The target is tail assembly chaperone G from a Clostridium phage, or possibly one domain of it. Its binding site is mostly helical, with hydrophobic patches among charged side chains, and runs along the C-terminal helix.

Target sequence: MKIKIMQDGKQKEFTSGEVSGSAFRKFLVARDIIIEADKTGEFTVEMFDKMVDFIVTAFDKKFSADELLDSMDIVDINLLILEIQKEVNKETEKKMNRLISTL

The starting design is a 90-residue minibinder that meets this site mainly through its first and third helices.

Starting sequence: SIVERVALELLELIIFNSIFYGGEFSAQRRAFSLLRDFRRNNGGVDLERVRRELKSIIREFRAELSEAAEPRERRQLSFAFKFKKKKFSS

Here is the predicted structure of the unmutated complex.
Amino acid sequence: MKIKIMQDGKQKEFTSGEVSGSAFRKFLVARDIIIEADKTGEFTVEMFDKMVDFIVTAFDKKFSADELLDSMDIVDINLLILEIQKEVNKETEKKMNRLISTL
Amino acid sequence: SIVERVALELLELIIFNSIFYGGEFSAQRRAFSLLRDFRRNNGGVDLERVRRELKSIIREFRAELSEAAEPRERRQLSFAFKFKKKKFSS
């Protein structure tokens, strides 16, 4: 998955790899935040900071939280989390197909 | 054995997605029971039947996963729209 971040006055493109163990733990926090916020209608700065932290971690800290926030608005950040979920689903589908073929 | 390896990999994949979606998939129990029964019989059971059962479990998991994924995508989109309206006002 690819995103564009402003670094040093230039737009740079970054690619995420597979979700590491530490990034996965933070994804679970971001997931629970979205579920809770949808139920309650409340969204806090703490929740937002945790979502930002997940994204920075998922890209191996190749950019800072400040650089991310200067490059993407709040809507973009939420849609990025959805795109990460879609990538996890694609990888799961590939693994299922491989298992069926192995049988 | 191939059957045992596939069952273990399938369990791992189901458990990962169970955590990811915050729910339990019935395919997990089927895969666990199949692996346990296979090991108790020292792999001496009808391998074709076990292979068919594993494929059936994978198809069930795929269906369950699809049902979990669709509401999650709608929730994320709904959240994005709420975000536009709710700014950091409070």
């Amino acid at each position: 998955m690819k995103i564009k971040i402003m670094q040093d006055g230039k737009q740079k493109e970054f690619t995420s790899g597979e979700v590491s163990g530490s990034a996965f733990r933070k994804f679970l926090v971001a997931r629970d935040i979205i579920i809770e916020a949808d139920k309650t209608g409340e969204f806090t700065v703490e929740m937002f900071d945790k979502m930002v932290d997940f994204i920075v971690t998922a890209f191996d800290k190749k950019f800072s939280a400040d650089e991310l926030l200067d490059s993407m608005d709040i809507v973009d950040i939420n849609l990025l989390i959805l795109e990460i979920q879609k990538e996890v689903n694609k990888e799961t589908e590939k693994k299922m197909n491989r298992l069926i073929s192995t049988l | 054995s191939i059957v045992e390896r596939v069952a273990l990999e399938l369990l791992e994949l189901i458990i990962f997605n169970s955590i990811f979606y915050g729910g339990e998939f019935s395919a997990q129990r089927r895969a666990f029971s199949l692996l346990r029964d296979f090991r108790r019989n020292n792999g001496g059971v009808d391998l074709e039947r076990v292979r068919r059962e594993l494929k059936s479990i994978i198809r069930e998991f795929r269906a369950e996963l699809s049902e979990a994924a669709e509401p999650r995508e709608r929730r994320q989109l709904s959240f994005a729209f709420k975000f536009k309206k709710k700014k950091f006002s409070s």

Nothing here has been made or tested, so all structures and binding effects are computed predictions. Each mutant is built on, and compared with, the best design so far, called the reference. Substitutions are always in the binder.

## Mutant 1: Phe20→Ile + Lys86→Arg

Phe20, in helix 1, rests against target Phe24, Phe27, Gln85 and Val88, while the binder's Lys86 sits in a loop without lasting contact. Predicted affinity increases, and this mutant becomes the reference.

Ile20 retains target Phe24 and a backbone hydrogen bond to target Arg31, and Arg86 makes no lasting contact. Binder Glu73 gains a salt bridge to target Lys86. This comparison alone cannot separate the two substitutions.

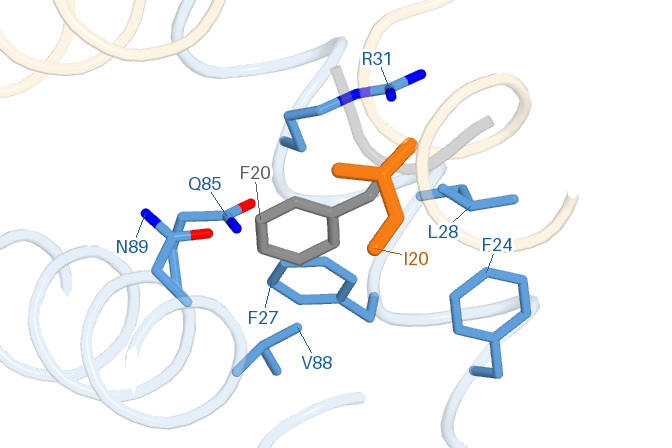
Phe20→Ile near target Phe24, Phe27 and Arg31, with the old side chain gray, the new one orange and target residues blue. Throughout, dashed lines are the polar contacts of just the one model drawn; a bond that most other predictions lack is treated as absent in the text.

## Mutant 2: Arg86→Lys

This reverses the loop substitution, where arginine has no stable partner. The variant looks like neither a better nor a worse binder in the model, and the reference stays.

Lysine finds no partner either, which points to Ile20 as the source of the earlier gain.

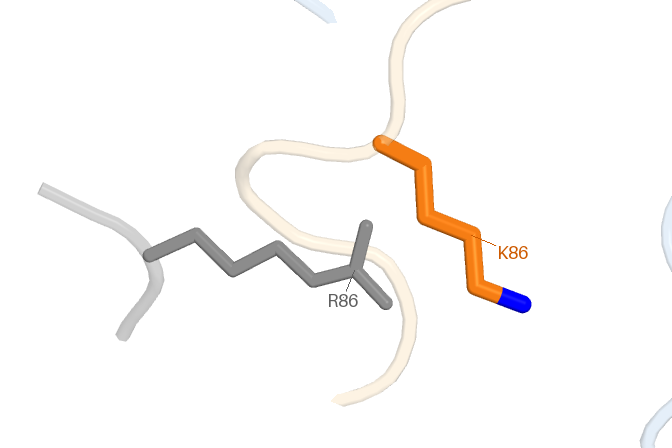
Arg86→Lys, with the old binder overlaid on the new pose and no target residue close enough to draw.

## Mutant 3: Phe61→Val + Leu65→His

Both helix 3 residues lean on target Thr92, and Phe61 also covers target Met96. With these substitutions, the complex is predicted to be far weaker.

No reliable pose emerges. Shrinking one side chain and making its neighbor polar may break up a shared hydrophobic patch.

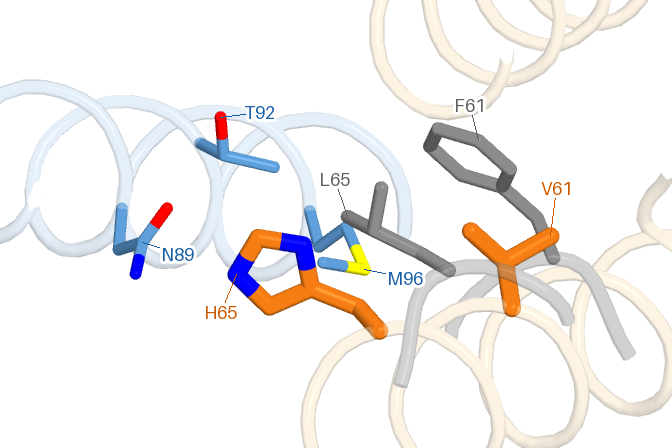
Phe61→Val + Leu65→His near target Asn89, Thr92 and Met96.

## Mutant 4: Lys82→Pro

Lys82, late in helix 3, forms a salt bridge with target Asp38 and a hydrogen bond to its backbone. The prediction marks this mutant as probably a worse binder.

Pro82 loses both interactions, and binder Glu73 loses its salt bridge. Proline lacks both a charge and a backbone NH, so it may also distort the helix.

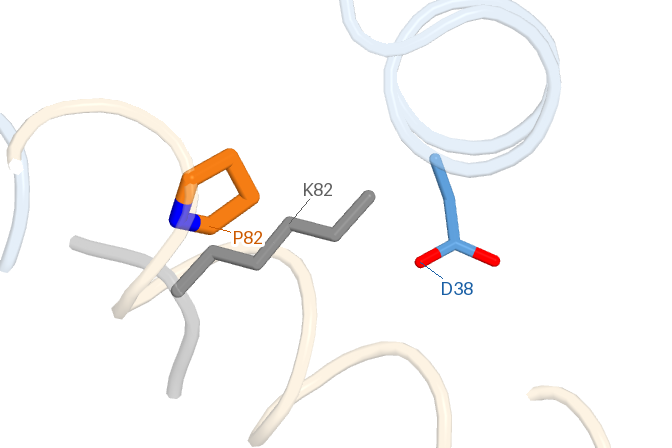
Lys82→Pro beside target Asp38.

## Mutant 5: Ala80→Tyr

Ala80, in helix 3, touches target Leu79. The tyrosine variant is expected to bind worse.

The ring adds target Val75 and binder Ser78 gains a hydrogen bond, but binder Lys84 loses Val75 and binder Ile19 loses its backbone bond to target Arg31. The added bulk may shift the binder at the expense of existing contacts.

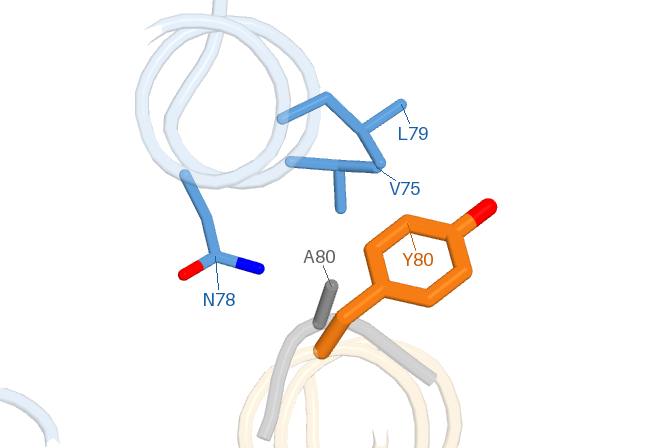
Ala80→Tyr near target Val75, Asn78 and Leu79.

## Mutant 6: Ile20→Leu

Ile20 contacts target Phe24 and hydrogen-bonds through its backbone to target Arg31. The computed effect on binding is neutral, so isoleucine stays.

Leucine keeps the backbone bond and trades Phe24 for target Phe27 and Gln85. The site seems to accommodate either aliphatic shape.

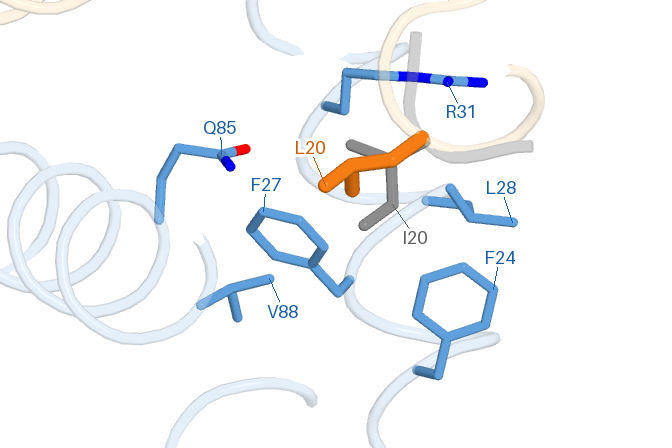
Ile20→Leu among target Phe24, Phe27, Arg31 and Gln85.

## Mutant 7: Phe61→Pro + Leu77→Phe

Phe61 covers target Thr92 and Met96, and Leu77, farther along helix 3, meets target Leu82. Predicted affinity decreases sharply.

The model cannot settle on a pose. A mid-helix proline that also removes an aromatic contact is the likelier culprit, though Phe77 is not tried alone.

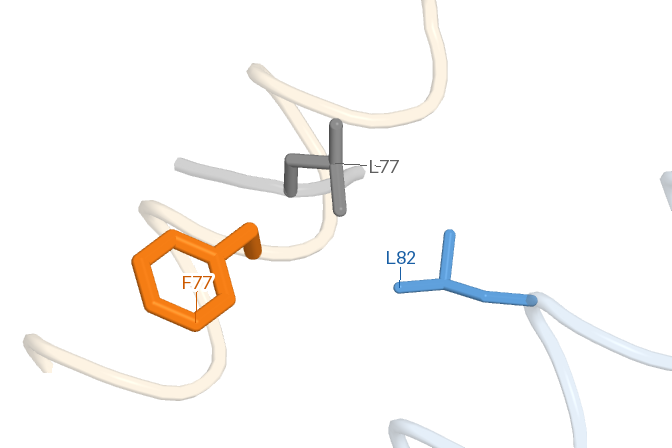
Leu77→Phe beside target Leu82.

## Mutant 8: Ile20→Arg + Arg72→Phe

Ile20 lies against target Phe24, while Arg72 in helix 3 sits against target Arg31, pairing like charges. The variant looks about as good a binder in the model, and the reference is kept.

Arg20 runs along target Phe24, Phe27 and Val88 and hydrogen-bonds to target Gln85 and Asn89. Phe72 contacts Arg31 without the repulsion. Burying part of arginine's charge might offset these gains, but the contacts do not settle it.

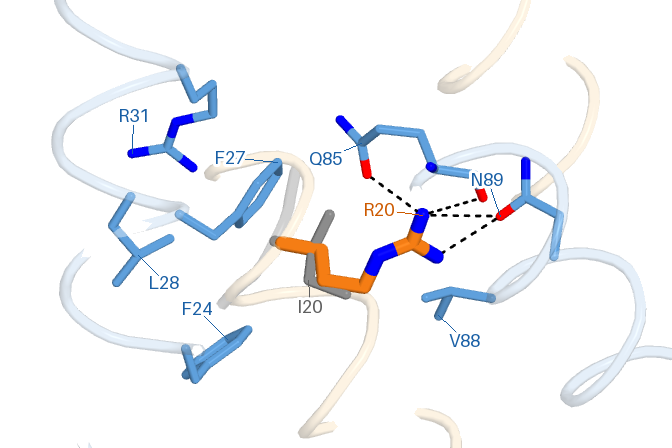
Ile20→Arg near target Phe24, Phe27, Gln85, Val88 and Asn89.

## Mutant 9: Arg62→Gln + Glu73→Leu

These helix 3 residues each form a salt bridge, Arg62 with target Glu93 and Glu73 with target Lys86. Once both are replaced, the modelled complex is weaker.

Gln62 hydrogen-bonds to target Glu93 and Asn97, and Leu73 still touches target Leu82 and Lys86, but both charge pairs are gone. Helix 1 also sheds contacts with target Thr92 and Leu99. Neutral stand-ins appear insufficient at one or both positions.

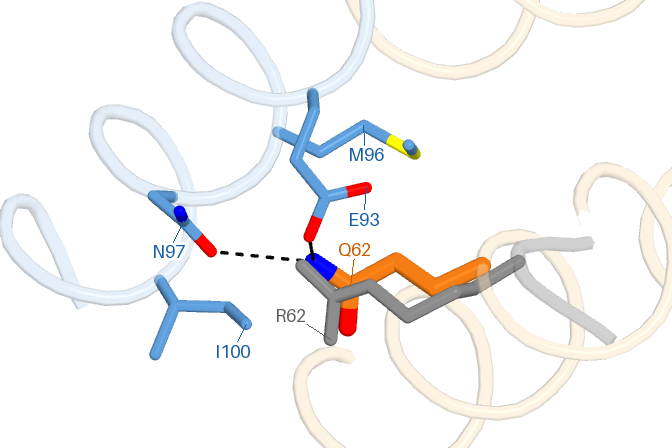
Arg62→Gln near target Glu93, Met96 and Asn97.

## Mutant 10: Leu54→Ala + Phe61→Leu

In helix 3, Leu54 touches target Leu103, and Phe61 spans target Thr92 and Met96. The prediction points to a much worse binder.

Ala54 still reaches Leu103, but Leu61 keeps only Met96, and binder Leu65 moves from Thr92 to Met96. The smaller side chains probably leave this surface poorly covered. Every Phe61 replacement so far fares badly, though always alongside another substitution.

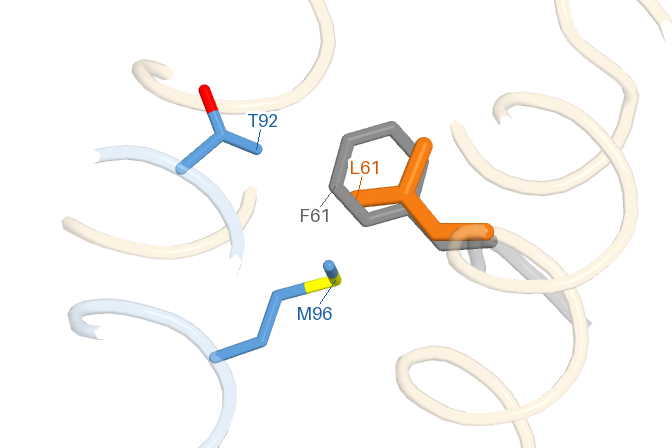
Phe61→Leu beside target Thr92 and Met96.

## Mutant 11: Arg51→Leu + Phe83→Leu

Arg51, early in helix 3, only grazes target Leu103, while Phe83 at the far end nestles against target Phe43 and Ile74. The variant is predicted to bind far worse.

No dependable pose is found. Losing the ring beside Phe43 is a plausible cause, but either substitution could be responsible.

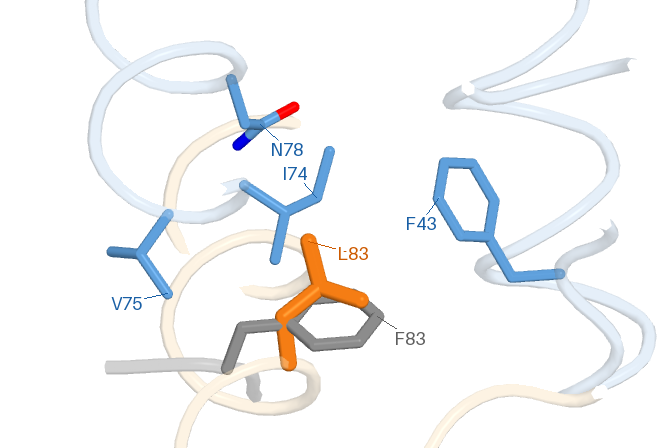
Phe83→Leu near target Phe43 and Ile74.

## Mutant 12: Gln76→Phe

Gln76, in helix 3, lies between target Ile34 and Leu82. The computed effect on binding is favorable, and this mutant becomes the reference.

Phe76 keeps both contacts, adds target Ile81 and makes a backbone hydrogen bond to target Asn78. Nearby, binder Arg75 reaches target Ile35 and binder Ser78 bonds to target Asp38. A nonpolar ring likely suits these aliphatic surroundings better than an amide does.

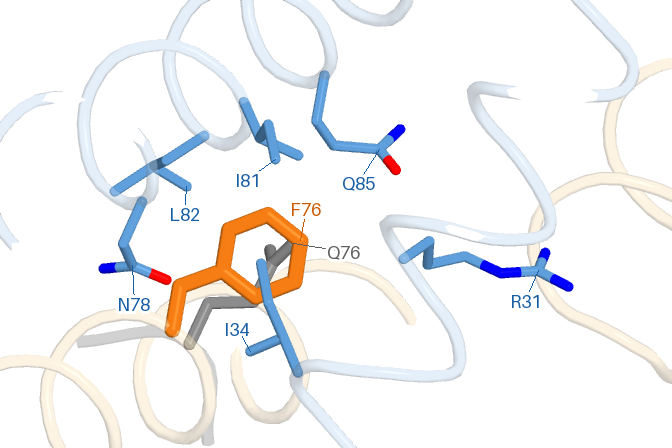
Gln76→Phe among target Ile34, Asn78, Ile81 and Leu82.

## Mutant 13: Phe79→Tyr

Phe79, in helix 3, occupies a pocket lined by target Ile34, Ala37, Asp38, Phe43, Met51, Ile74 and Asn78. Predicted affinity falls steeply.

Tyr79 hydrogen-bonds to Asp38 and to the backbone there and at Ala37, but of its hydrophobic partners keeps only Ala37. The hydroxyl probably draws the ring out of the pocket, and the new bonds seem poor compensation.

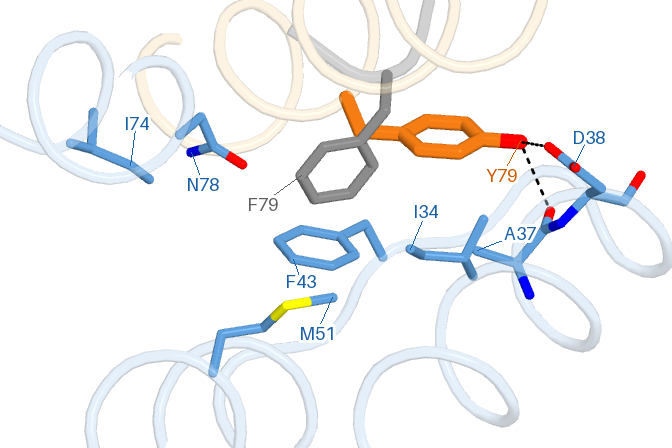
Phe79→Tyr among target Ile34, Ala37, Asp38, Phe43 and Met51.

## Mutant 14: Phe76→Asp + Phe88→Ala

Phe76 contacts target Ile34, Ile81 and Leu82. Phe88, in the terminal loop, has no persistent partner in this reference. The variant looks like a far worse binder in the model.

Asp76 retains only Leu82, Ala88 makes no lasting contact, and binder Glu9 and Glu73 lose their salt bridges. A short, charged side chain likely suits this hydrophobic patch poorly, though Ala88 may share the blame.

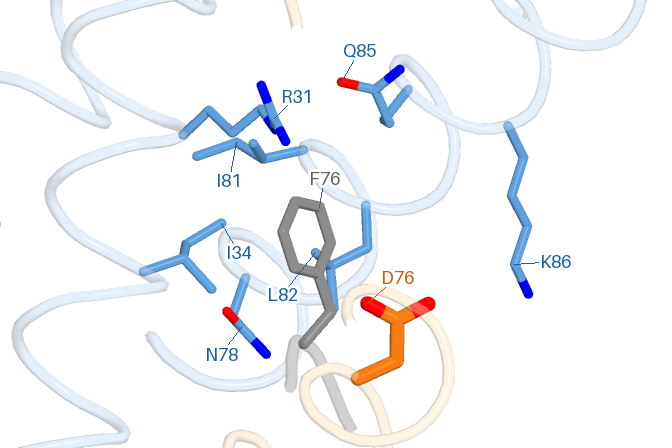
Phe76→Asp near target Ile34, Ile81 and Leu82.

## Mutant 15: Glu9→Asp + Phe88→Ala

Glu9, in helix 1, forms a salt bridge with target Arg98 and rests on target Leu99, while Phe88 has no regular contact. With both substitutions, the predicted complex is much weaker.

Asp9 loses the bridge and hardly reaches Leu99, presumably because it is one carbon shorter. Ala88 again finds no partner, but its presence in two poor mutants suggests Phe88 could matter more than its contacts here imply.

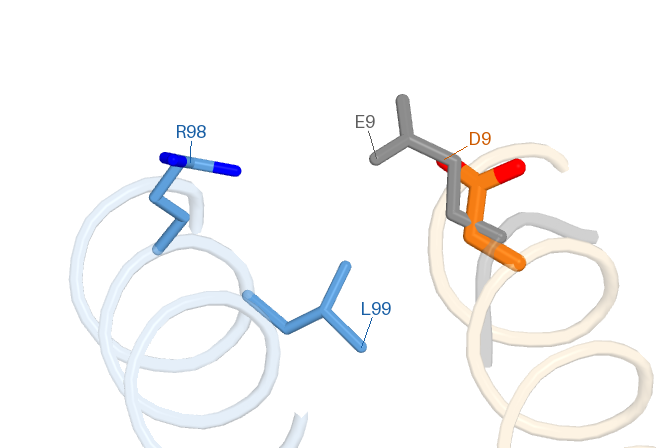
Glu9→Asp beside target Arg98 and Leu99.

## Mutant 16: Arg51→Leu + Ser89→Val

Arg51 now hydrogen-bonds to the backbone of target Leu103, and Ser89 in the terminal loop has no stable contact. The prediction marks this as probably a far worse binder.

Leu51 touches Leu103 but cannot form that bond, and Val89 stays free. Helix 1 rearranges its contacts, gaining target Met96 and Ile100 while losing the salt bridge to target Arg98 and a hydrogen bond to target Gln85.

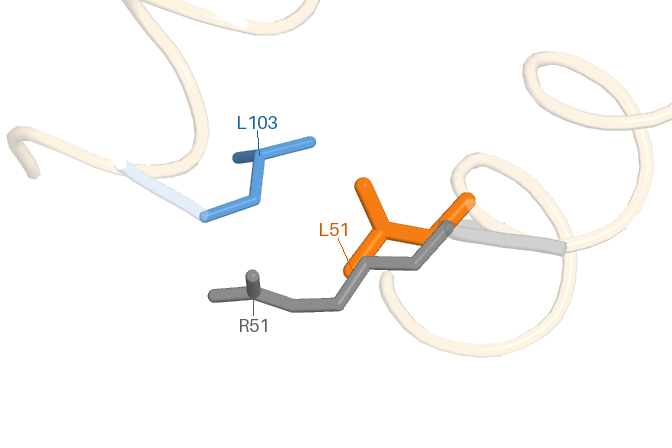
Arg51→Leu beside target Leu103, with the old binder overlaid on the new pose.

## Mutant 17: Ser89→Val

Here the noncontacting Ser89 is replaced alone. The variant is expected to bind about as well, and the reference stays.

Valine also makes no lasting contact. This implicates Arg51→Leu in the previous loss, and perhaps in mutant 11 too.

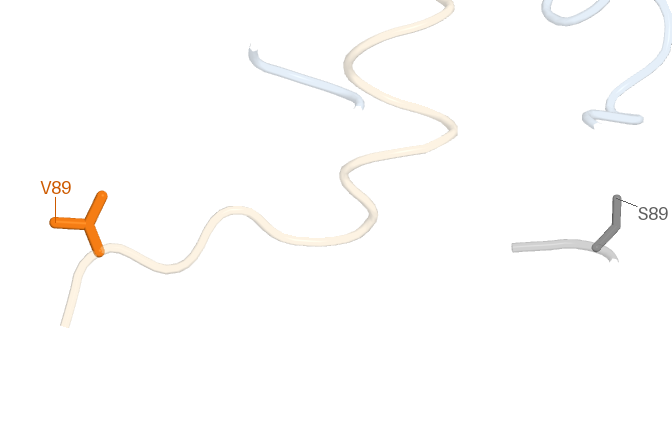
Ser89→Val, with the old binder overlaid on the new pose and no target residue close enough to draw.

## Mutant 18: Leu77→Tyr + Arg86→Lys

Leu77 contacts target Leu82, and binder Arg86 now hydrogen-bonds to the backbone of target Gly41. The computed effect is strongly favorable, making this mutant the reference.

Tyr77 spans target Leu79 and Leu82, binder Lys86 settles against target Ile74, and binder Arg75 gains target Asp38 and Lys39. The broader ring is a plausible cause, since Arg86→Lys was neutral earlier, but lysine's new contact may also help. Binder Arg51 loses its hydrogen bond, so that bond alone seems not to explain the cost of Leu51.

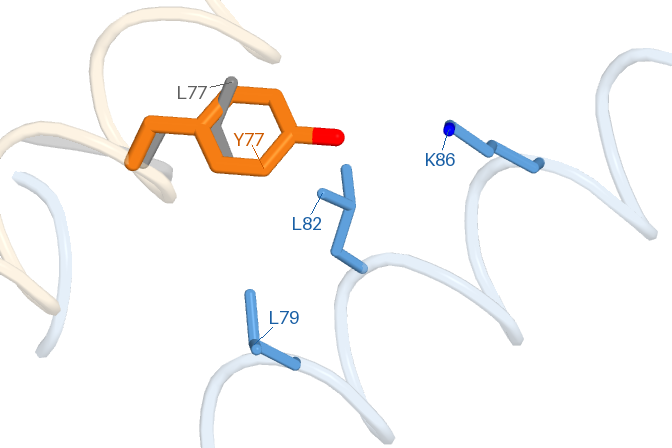
Leu77→Tyr near target Leu79, Leu82 and Lys86.

## Mutant 19: Glu73→Val + Lys82→Glu

Glu73 touches target Leu82 and pairs with target Lys86, while binder Lys82 pairs with target Asp38. Predicted affinity decreases greatly.

Val73 keeps only Leu82, Glu82 has no stable contact, and helix 1 loses contacts with target Phe24 and Val88. Removing both salt bridges and placing an acid near Asp38 probably explains the drop.

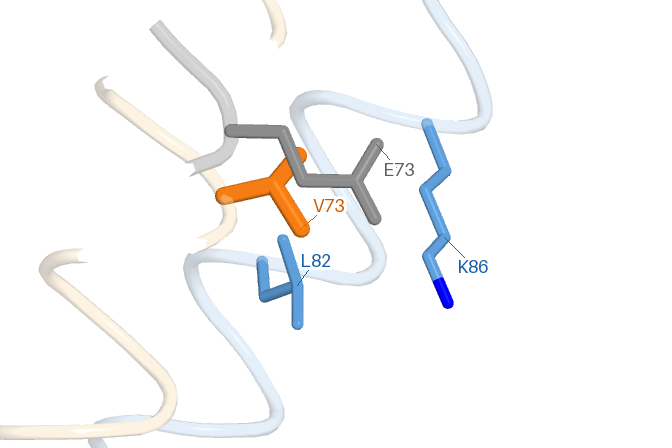
Glu73→Val beside target Leu82 and Lys86.

## What the target wants

The best design is mutant 18, which carries Phe20→Ile + Gln76→Phe + Leu77→Tyr, with position 86 back to lysine. It is predicted to bind far better than the start, with a confidently modelled interface.

Final sequence: SIVERVALELLELIIFNSIIYGGEFSAQRRAFSLLRDFRRNNGGVDLERVRRELKSIIREFRAELSEAAEPRERRFYSFAFKFKKKKFSS

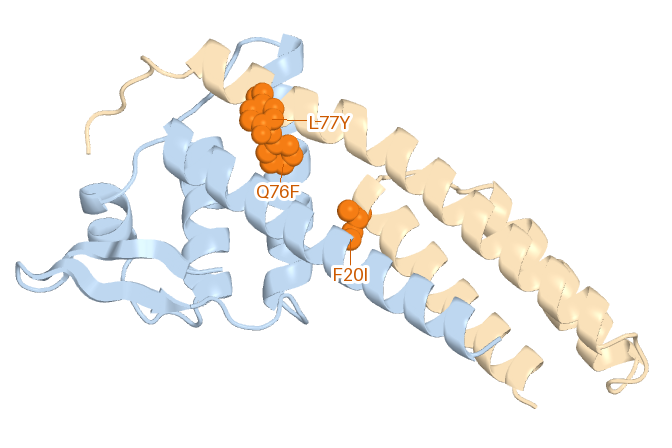
The final complex, with the target pale blue, the binder pale orange and side chains that differ from the start as orange spheres.

The predictions favor aromatic side chains along binder helix 3. Phe79 fills the pocket around target Phe43 and Met51, and Phe76 covers target Ile34, Ile81 and Leu82. Tyr77, Phe61 and Phe83 also appear valuable, although they are only ever changed in pairs. In helix 1, position 20 does well with isoleucine or leucine near target Phe24 and Phe27.

Around this core, the predictions favor keeping complementary charges: binder Lys82 with target Asp38 and, on evidence from paired substitutions, binder Glu9, Arg62 and Glu73 with target Arg98, Glu93 and Lys86. Binder Arg51 and Phe88 are also best left in place.

The models argue against proline in helix 3, a hydroxyl on Phe79, a bulky ring at position 80, smaller side chains on the hydrophobic patches, and removing or reversing the paired charges.